# Mutating a minibinder against Treponema phosphoglycolate phosphatase

The starting design is a 67-residue helical minibinder that rests its third and fourth helices against phosphoglycolate phosphatase from Treponema.

Target: MCTRSRYTDKEKNRDILLLGALFITMRPMTRACIFDLDGTLTNTLETIAYFVNMQAAHYHLPPIPSEKFALFLGDGSRALIQRVLAHYGAAAQTISEDEFLQRYCLAYEADFLQRCTVYPGVPEMLVELKRRRIELAILSNKPHSIAQKVASAFFGDNVFSVVLGQREGVPVKPDPAGLFEILRTLNVETAEALFVGDTAVDIRTASAAQVRSVGVLWGFRDATELSQAQAHVLIRTPAELLQHLSF

Starting binder: DRDRRAVRRFLAREARRFLRVWDRLDEGEQRRVARVGRLTAGASPAARLQALSFNLAIVLVDRAHRQ

The predicted pose of the binder on its target:
Amino acid sequence: MCTRSRYTDKEKNRDILLLGALFITMRPMTRACIFDLDGTLTNTLETIAYFVNMQAAHYHLPPIPSEKFALFLGDGSRALIQRVLAHYGAAAQTISEDEFLQRYCLAYEADFLQRCTVYPGVPEMLVELKRRRIELAILSNKPHSIAQKVASAFFGDNVFSVVLGQREGVPVKPDPAGLFEILRTLNVETAEALFVGDTAVDIRTASAAQVRSVGVLWGFRDATELSQAQAHVLIRTPAELLQHLSF
Amino acid sequence: DRDRRAVRRFLAREARRFLRVWDRLDEGEQRRVARVGRLTAGASPAARLQALSFNLAIVLVDRAHRQ
């Protein structure tokens, strides 16, 4: 039948060179994409405004126009409420930050899909990333239970391997603690991950973890903020992310 | 009129397309997608449809990965 051919020195040298070429072409590929939730995957501007203005009405304060909330978001619910109370100034001097925050979170969790949508192109992007077997995760400064509910409702339970929101005892973004937890859970190196977000907080989180960042221009903040934070790439549509998965 | 009939024909085509995919799912896959319908009951009709369509697509991807 087949006879065993002799493996020559010329063939060994060729194989060594081919293996070397394979190592060069096997540069780190993106194995995981970690996303912000609000302003990146889901449009929650109207949702957040709705629940803040519900609490404002309880305290006899006038509603804040929804568009102003883009500047309040990104640093977690406590920072959001602090900025809201600062917006009201003297009219809010007697209002407990803790009480407002607690009322806000309770109402939000009871009706967490109020006026919430998924950004156009995001579903198609996620389907394609999943098809390519890229690991998907969410890191949000939104309260953890609310982030879990939103992600499960819109995306189901089989798309994102890890969904982390704000949890007691864990620093929020831009601290990289949550991002490192995700990478450990996924068994993914920092060089193999992309962090995708719509605010400077996201870009700073990625930088602190030495993870490449993608700033998205359809969310709450603009190109100037994202560029000043030194995002590695800015994209205008979710589909453009697919062009950056291999450097 | 023509425009109204065109919209109705479009909707009928999309419903038939959706049902053809849905009918090929096993019971567990159908329950997985149906759960999304319950969880999104408080969302707008457009957001519910988007979530259902997305999760149907993910079920198909997962099925392709098993083969």
């Amino acid at each position: 039948m087949c006879t065993r051919s002799r493996y020559t020195d010329k063939e060994k040298n060729r194989d060594i060179l081919l293996l070397g070429a394979l190592f060069i072409t096997m540069r780190p590929m993106t194995r995981a994409c970690i996303f912000d939730l609000d302003g990146t995957l889901t449009n929650t501007l109207e949702t957040i405004a709705y629940f803040v203005n519900m609490q404002a009405a309880h305290y006899h304060l006038p509603p804040i126009p929804s568009e102003k909330f883009a500047l309040f978001l990104g640093d977690g619910s406590r920072a959001l409420i602090q900025r809201v109370l600062a917006h009201y100034g003297a009219a809010a001097q007697t209002i407990s930050e803790d009480e407002f925050l607690q009322r806000y979170c309770l109402a939000y969790e009871a009706d967490f899909l109020q006026r919430c949508t998924v950004y156009p192109g995001v579903p198609e992007m996620l389907v394609e990333l999943k098809r390519r077997r890229i690991e998907l995760a969410i890191l949000s400064n939104k309260p953890h239970s609310i982030a879990q509910k939103v992600a499960s409702a819109f995306f189901g339970d089989n798309v994102f391997s890890v969904v982390l929101g704000q949890r007691e005892g864990v620093p929020v973004k831009p601290d990289p603690a949550g991002l490192f937890e995700i990478l450990r859970t996924l068994n993914v190196e920092t060089a193999e991950a992309l962090f995708v977000g719509d605010t400077a907080v996201d870009i700073r989180t990625a930088s602190a973890a030495q993870v490449r960042s993608v700033g998205v221009l359809w969310g709450f903040r603009d190109a100037t903020e994202l560029s000043q934070a030194q995002a590695h790439v800015l994209i205008r549509t979710p589909a453009e992310l697919l062009q950056h998965l291999s450097f | 009129d023509r425009d109204r009939r065109a919209v109705r024909r479009f909707l009928a085509r999309e419903a038939r397309r959706f049902l053809r995919v849905w009918d090929r799912l096993d019971e567990g896959e159908q329950r997985r997608v149906a759960r999304v319908g319950r969880l999104t009951a408080g969302a707008s009709p457009a957001a519910r449809l988007q979530a259902l369509s997305f999760n149907l697509a993910i079920v198909l991807v997962d099925r392709a990965h098993r083969q």

Helix 3 lies across the target's Ser152 and Ala153, while helix 4 covers a hydrophobic patch and extends to Lys130 and Arg131. Below, residues numbered above 100 are the target's and the rest are the binder's. All structures and outcomes come from computer prediction, not from experiment.

## Tryptophan 22 to phenylalanine

Problem: Trp22, in helix 2, has no steady target contact. Does a smaller ring matter?

Solution: The mutant is predicted to bind better and becomes the current lead. Phe22 is also off the interface, and the contacts do not explain the gain.

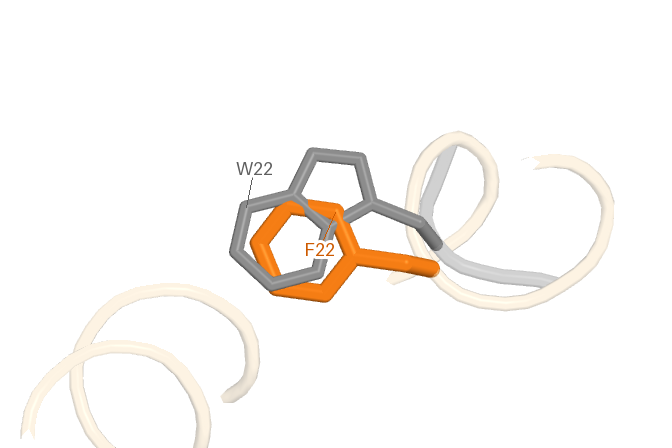
Tryptophan 22 to phenylalanine, old side chain gray and new orange, with no target residue (blue in close-ups) near enough to draw. Here and below, any dashes link polar atoms that lie close in one sampled model; a bond that most other predictions lack is treated as absent in the text.

## Threonine 40 to methionine, alanine 47 to glutamate

Problem: Thr40 in helix 3 rests on Ala153, and Ala47 in helix 4 grazes Phe154. What do longer side chains do?

Solution: Predicted binding hardly changes, and the lead stays. Met40 reaches Leu113, Ala153 and Phe154, and Glu47 meets Thr117, so extra contact need not bring a gain.

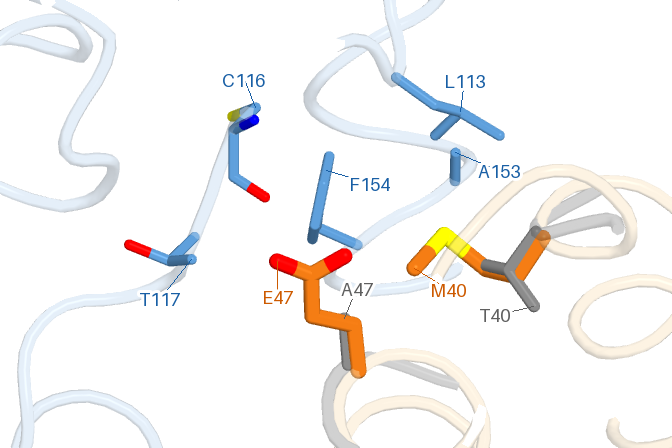
Threonine 40 to methionine and alanine 47 to glutamate, with Leu113, Thr117, Ala153 and Phe154.

## Alanine 6 to glutamate, threonine 40 to serine

Problem: Ala6 in helix 1 is off the interface, while Thr40 touches Ala153. How does this pair fare?

Solution: It underperforms badly in silico. Neither new residue holds a contact, and Leu39, Ala43 and Gln50 lose packing. Threonine's methyl may help seat helix 3, though Glu6 could share the blame.

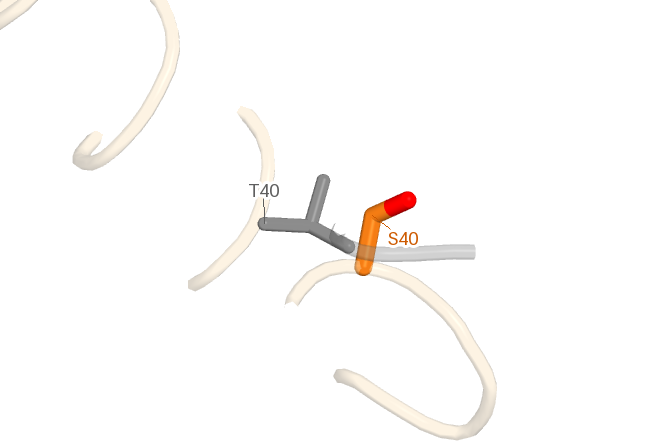
Threonine 40 to serine, with the old binder overlaid on the new pose.

## Arginine 17 to glutamate, phenylalanine 54 to leucine

Problem: Arg17 in helix 2 lacks steady contacts; Phe54 in helix 4 nestles among Pro123, Leu126, Val127, Phe155 and Val159. What follows from changing both?

Solution: The mutant outperforms in silico and becomes the current lead. Leu54 keeps Pro123 and Phe155, while Asn55 gains a hydrogen bond to the Phe155 backbone. Leucine may let the helix settle, but this mutant cannot separate the two mutations.

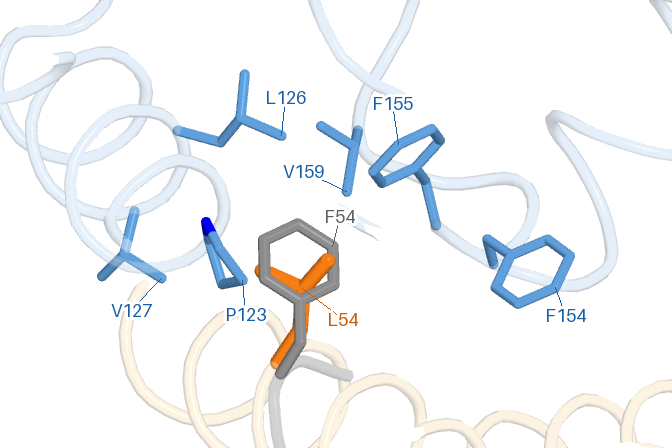
Phenylalanine 54 to leucine, with Pro123, Leu126, Val127 and Phe155.

## Arginine 35 to valine

Problem: Arg35 in helix 3 forms a salt bridge with Asp157. What does a short nonpolar replacement do?

Solution: It is expected to hurt. Val35 makes no lasting contact, and the lost charge pair is the likely cost.

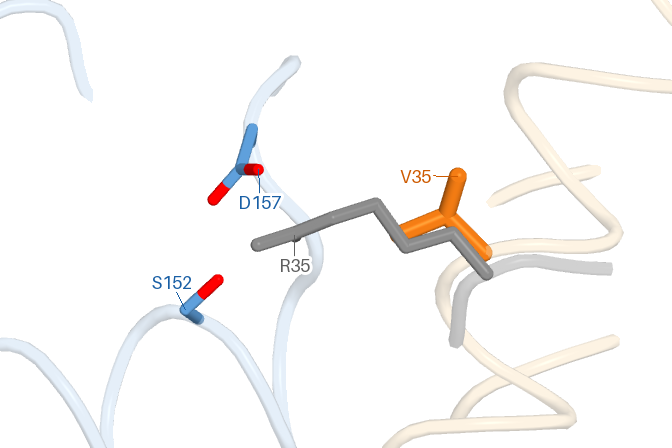
Arginine 35 to valine, with Ser152 and Asp157.

## Glycine 42 to methionine, valine 61 to phenylalanine

Problem: Loop residue Gly42 brushes Leu113, and Val61 in helix 4 lies against Lys130 and Arg131. What does added bulk do?

Solution: The mutant is predicted to bind far worse. It cannot be placed reliably on the target, so its contacts are unknown. Crowding or lost loop flexibility could be responsible.

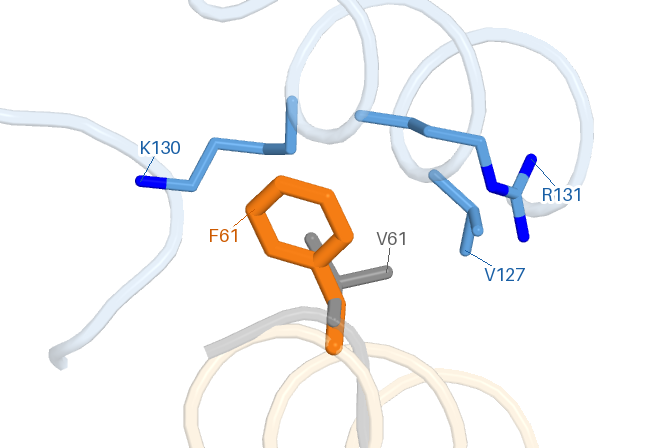
Valine 61 to phenylalanine, overlaid on the earlier pose, with Val127, Lys130 and Arg131.

## Alanine 47 to methionine, histidine 65 to tyrosine

Problem: Ala47 skims Cys116 and Phe154. At helix 4's far end, His65 touches Arg131 and Arg133 and hydrogen-bonds to the Arg131 backbone. How do larger residues fare?

Solution: Together they underperform in silico. Tyr65 preserves histidine's contacts and Met47 reaches Val118 and Phe154, but Gln50 and Ala51 lose those same partners. Methionine may simply displace its neighbors, though its effect is not isolated.

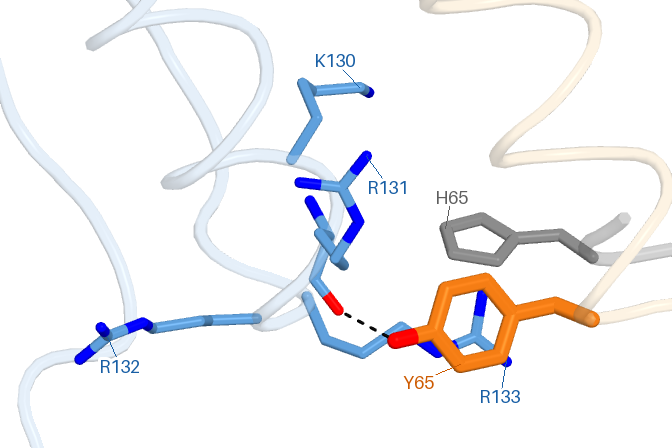
Histidine 65 to tyrosine, with Arg131 and Arg133.

## Arginine 32 to glutamine

Problem: Arg32 in helix 3 leans on Asn158. What happens with a neutral amide?

Solution: This mutant is predicted to bind worse. Gln32 adds a hydrogen bond to Asn158 and Asp62 pairs with Lys130, so the contacts leave the decline unexplained.

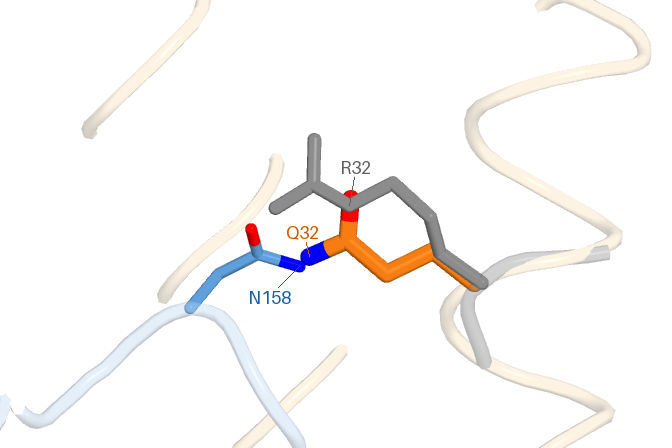
Arginine 32 to glutamine, with Asn158.

## Arginine 32 to glutamine, glycine 42 to arginine

Problem: Arg32 touches Asn158, and Gly42 just reaches Leu113. What if the same glutamine comes with an arginine in the loop?

Solution: The pair is expected to hurt greatly. Gln32 again bonds to Asn158, and Arg42 forms a salt bridge with Asp111. Glutamine alone costs less, which implicates Arg42, perhaps because the loop needs glycine's backbone freedom.

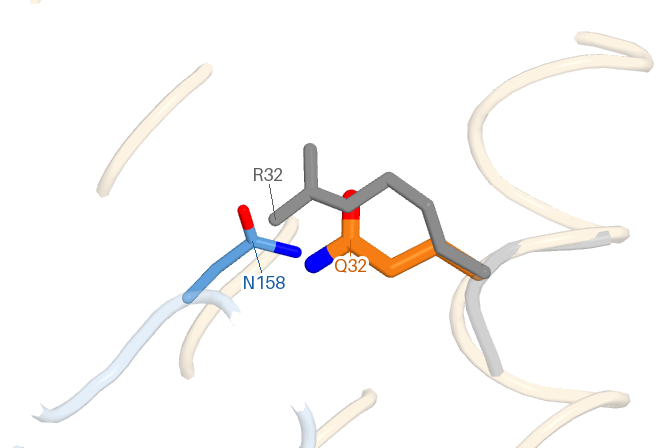
Arginine 32 to glutamine in the double mutant, with Asn158.

## Leucine 54 to tryptophan, isoleucine 58 to aspartate

Problem: Leu54 contacts Pro123 and Phe155; one turn along, Ile58 contacts Val127, Lys130, Asn158 and Val159. How do a large ring and an acid fare?

Solution: They underperform severely in silico, and no trustworthy pose emerges. Tryptophan may overfill the patch, and aspartate would put charge against nonpolar valines; either could suffice.

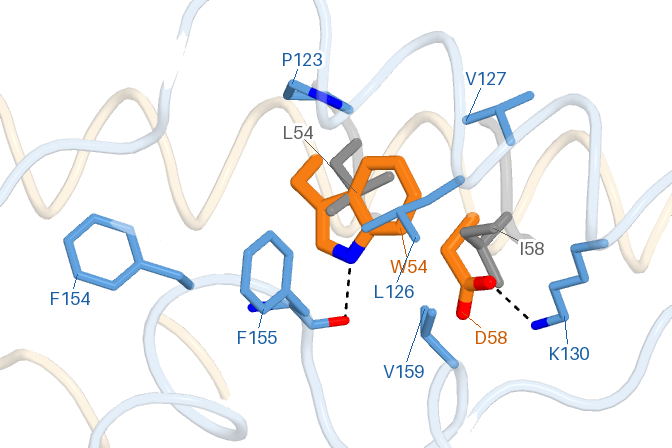
Leucine 54 to tryptophan and isoleucine 58 to aspartate, with Pro123, Val127, Lys130, Phe155 and Val159.

## Leucine 39 to valine

Problem: Leu39 in helix 3 covers Ser152 and Ala153. Does one carbon fewer matter?

Solution: The mutant is predicted to bind far worse. Val39 misses Ala153, while Ala51 loses Phe154 and Ile58 loses Val159. Leucine's reach probably helps position both helices.

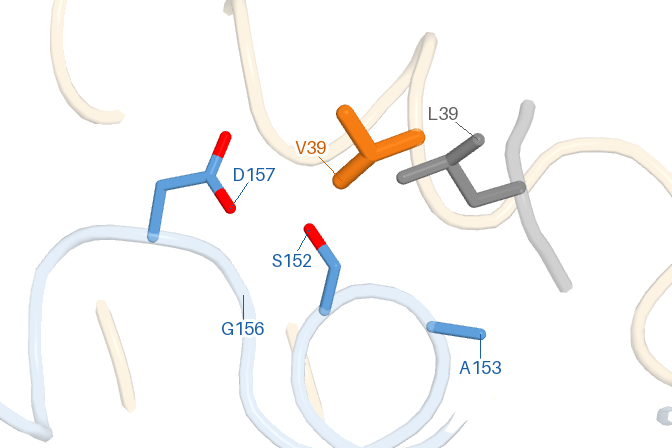
Leucine 39 to valine, with Ser152 and Ala153.

## Arginine 32 to isoleucine, asparagine 55 to glutamine

Problem: Arg32 rests on Asn158, and Asn55 in helix 4 hydrogen-bonds to the Phe155 backbone. What do these replacements bring?

Solution: They are expected to help, and the mutant becomes the current lead. Ile32 only grazes Asn158, while Gln55 keeps the backbone bond and adds one to Asn158. Gln50 bonds to the Val118 backbone, and Asp62 pairs with Lys130. The longer amide plausibly contributes, but neither mutation is tested alone.

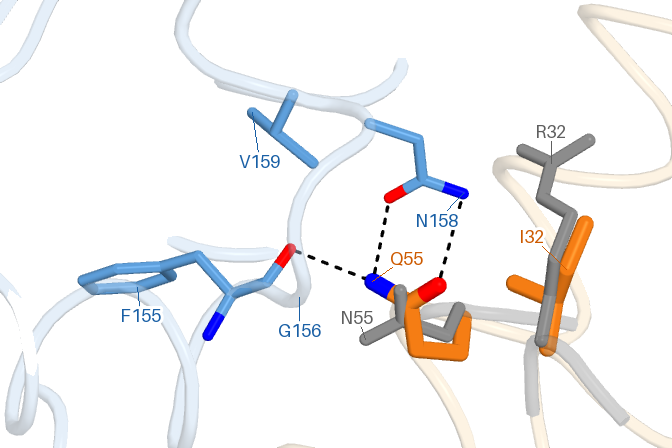
Arginine 32 to isoleucine and asparagine 55 to glutamine, with Phe155 and Asn158.

## Leucine 39 to arginine, aspartate 62 to glutamate

Problem: Leu39 sits on Ser152 and Ala153, and Asp62 in helix 4 pairs with Lys130. What does lengthening both do?

Solution: The prediction is about level, so the lead stands. Arg39 retains the packing, bonds to the Ser152 backbone and takes over Asp157 from Arg35, while Glu62 loses Lys130. Gains and losses may cancel.

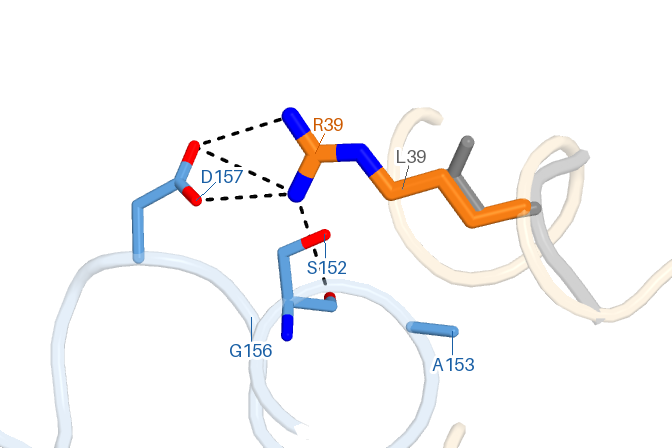
Leucine 39 to arginine, with Ser152, Ala153 and Asp157.

## Valine 59 to methionine

Problem: Val59 in helix 4 has only glancing contact with Asn158. Does more reach matter?

Solution: Little changes in silico, and the mutation is not kept. Met59 likewise just brushes Asn158, suggesting a peripheral position.

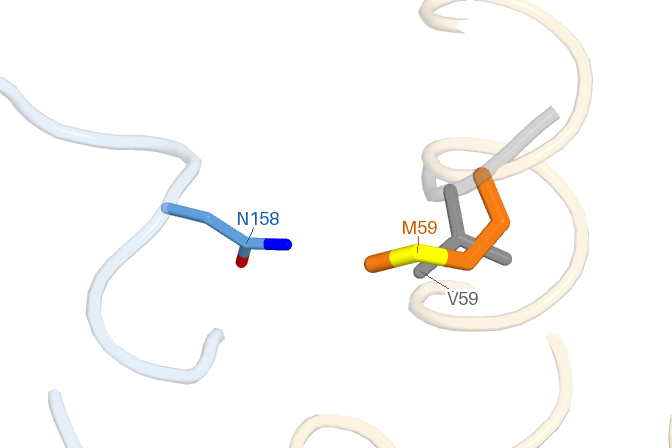
Valine 59 to methionine, with Asn158.

## Valine 61 to tyrosine

Problem: Val61 lies against Lys130 and Arg131. How does a ring with a hydroxyl fare?

Solution: It underperforms by a wide margin in silico. Tyr61 keeps both partners and bonds to the Lys130 backbone, but Asp62 loses its salt bridge and His65 loses Arg131. The ring probably crowds out these neighboring interactions.

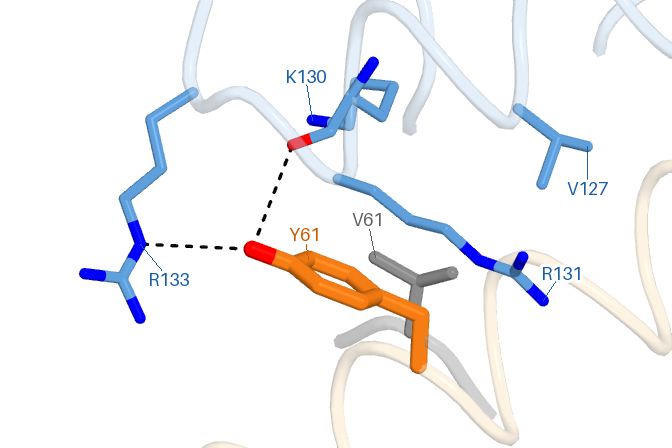
Valine 61 to tyrosine, with Lys130, Arg131 and Arg133.

## Leucine 54 to phenylalanine

Problem: Leu54 now touches Pro123, Leu126 and Phe155. What does restoring the original ring do?

Solution: The reversal is expected to hurt. Phe54 adds Val127 and Val159, but Gln50 loses its backbone bond and Ile58 loses Asn158. This single mutation supports leucine's part in the earlier gain, perhaps through a better-seated helix.

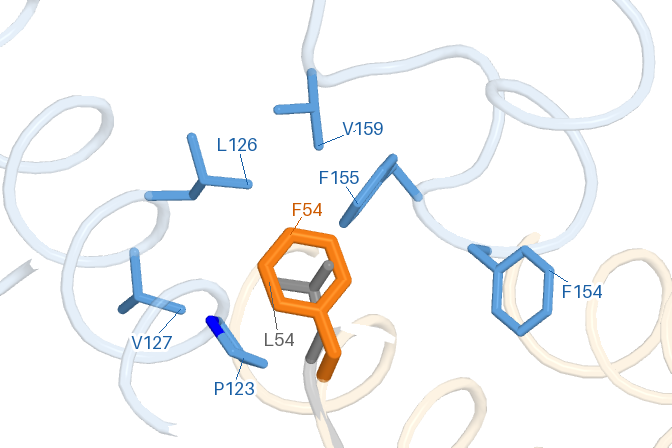
Leucine 54 to phenylalanine, with Pro123, Leu126, Val127, Phe155 and Val159.

## Valine 36 to leucine, histidine 65 to glutamate

Problem: Val36 in helix 3 skims Ser152, Ala153 and Gly156, while His65 holds Arg131 and Arg133. What do a larger hydrophobe and an acid do?

Solution: The mutant is predicted to bind much worse. Leu36 settles on Ala153, but Glu65 scarcely reaches Lys130 and Arg133 despite their opposite charge. Losing histidine's hold on Arg131 is a likely cause, though Leu36 may contribute.

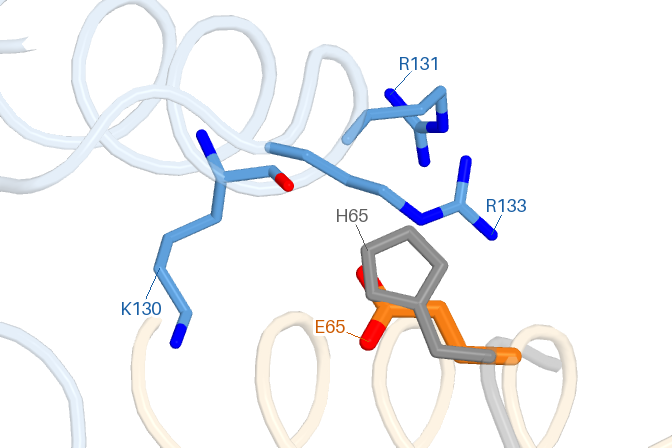
Histidine 65 to glutamate, with Lys130, Arg131 and Arg133.

## The final design and what the target wants

Best design: DRDRRAVRRFLAREAREFLRVFDRLDEGEQRIVARVGRLTAGASPAARLQALSLQLAIVLVDRAHRQ

It carries arginine 17 to glutamate, tryptophan 22 to phenylalanine, arginine 32 to isoleucine, phenylalanine 54 to leucine and asparagine 55 to glutamine. It is predicted to bind far better than the start, with a confidently modelled interface.

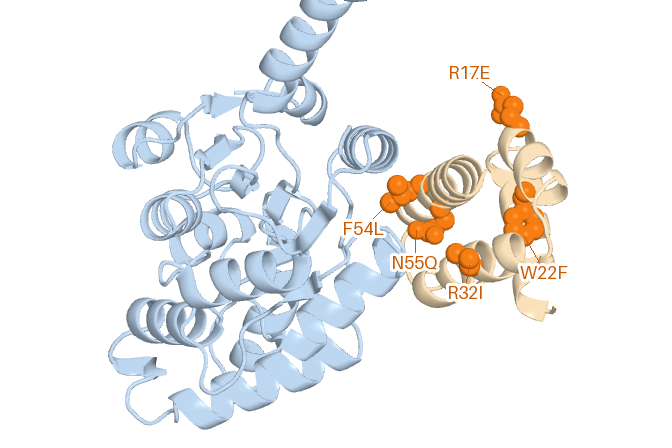
The final complex, with the target pale blue, the binder pale orange and mutated side chains as orange spheres.

Along helix 4, the predictions favor moderately sized aliphatic side chains: Leu54 against Pro123, Leu126 and Phe155, Ile58 against Val127 and Val159, and compact Val61 beside Lys130 and Arg131. Around them, Gln50, Gln55 and His65 hydrogen-bond to the target's backbone, and Asp62 pairs with Lys130.

On helix 3, they favor a positive charge near Asp157, supplied by Arg35, and enough length at position 39 to reach Ala153. Position 40 appears to need packing on Ala153 too, and the following loop fares best with Gly42.

They disfavor aromatic rings at 54 and 61 and, less certainly because those mutations come in pairs, acids at 58 and 65. Above all, they caution against adding a contact at the expense of those its neighbors already make.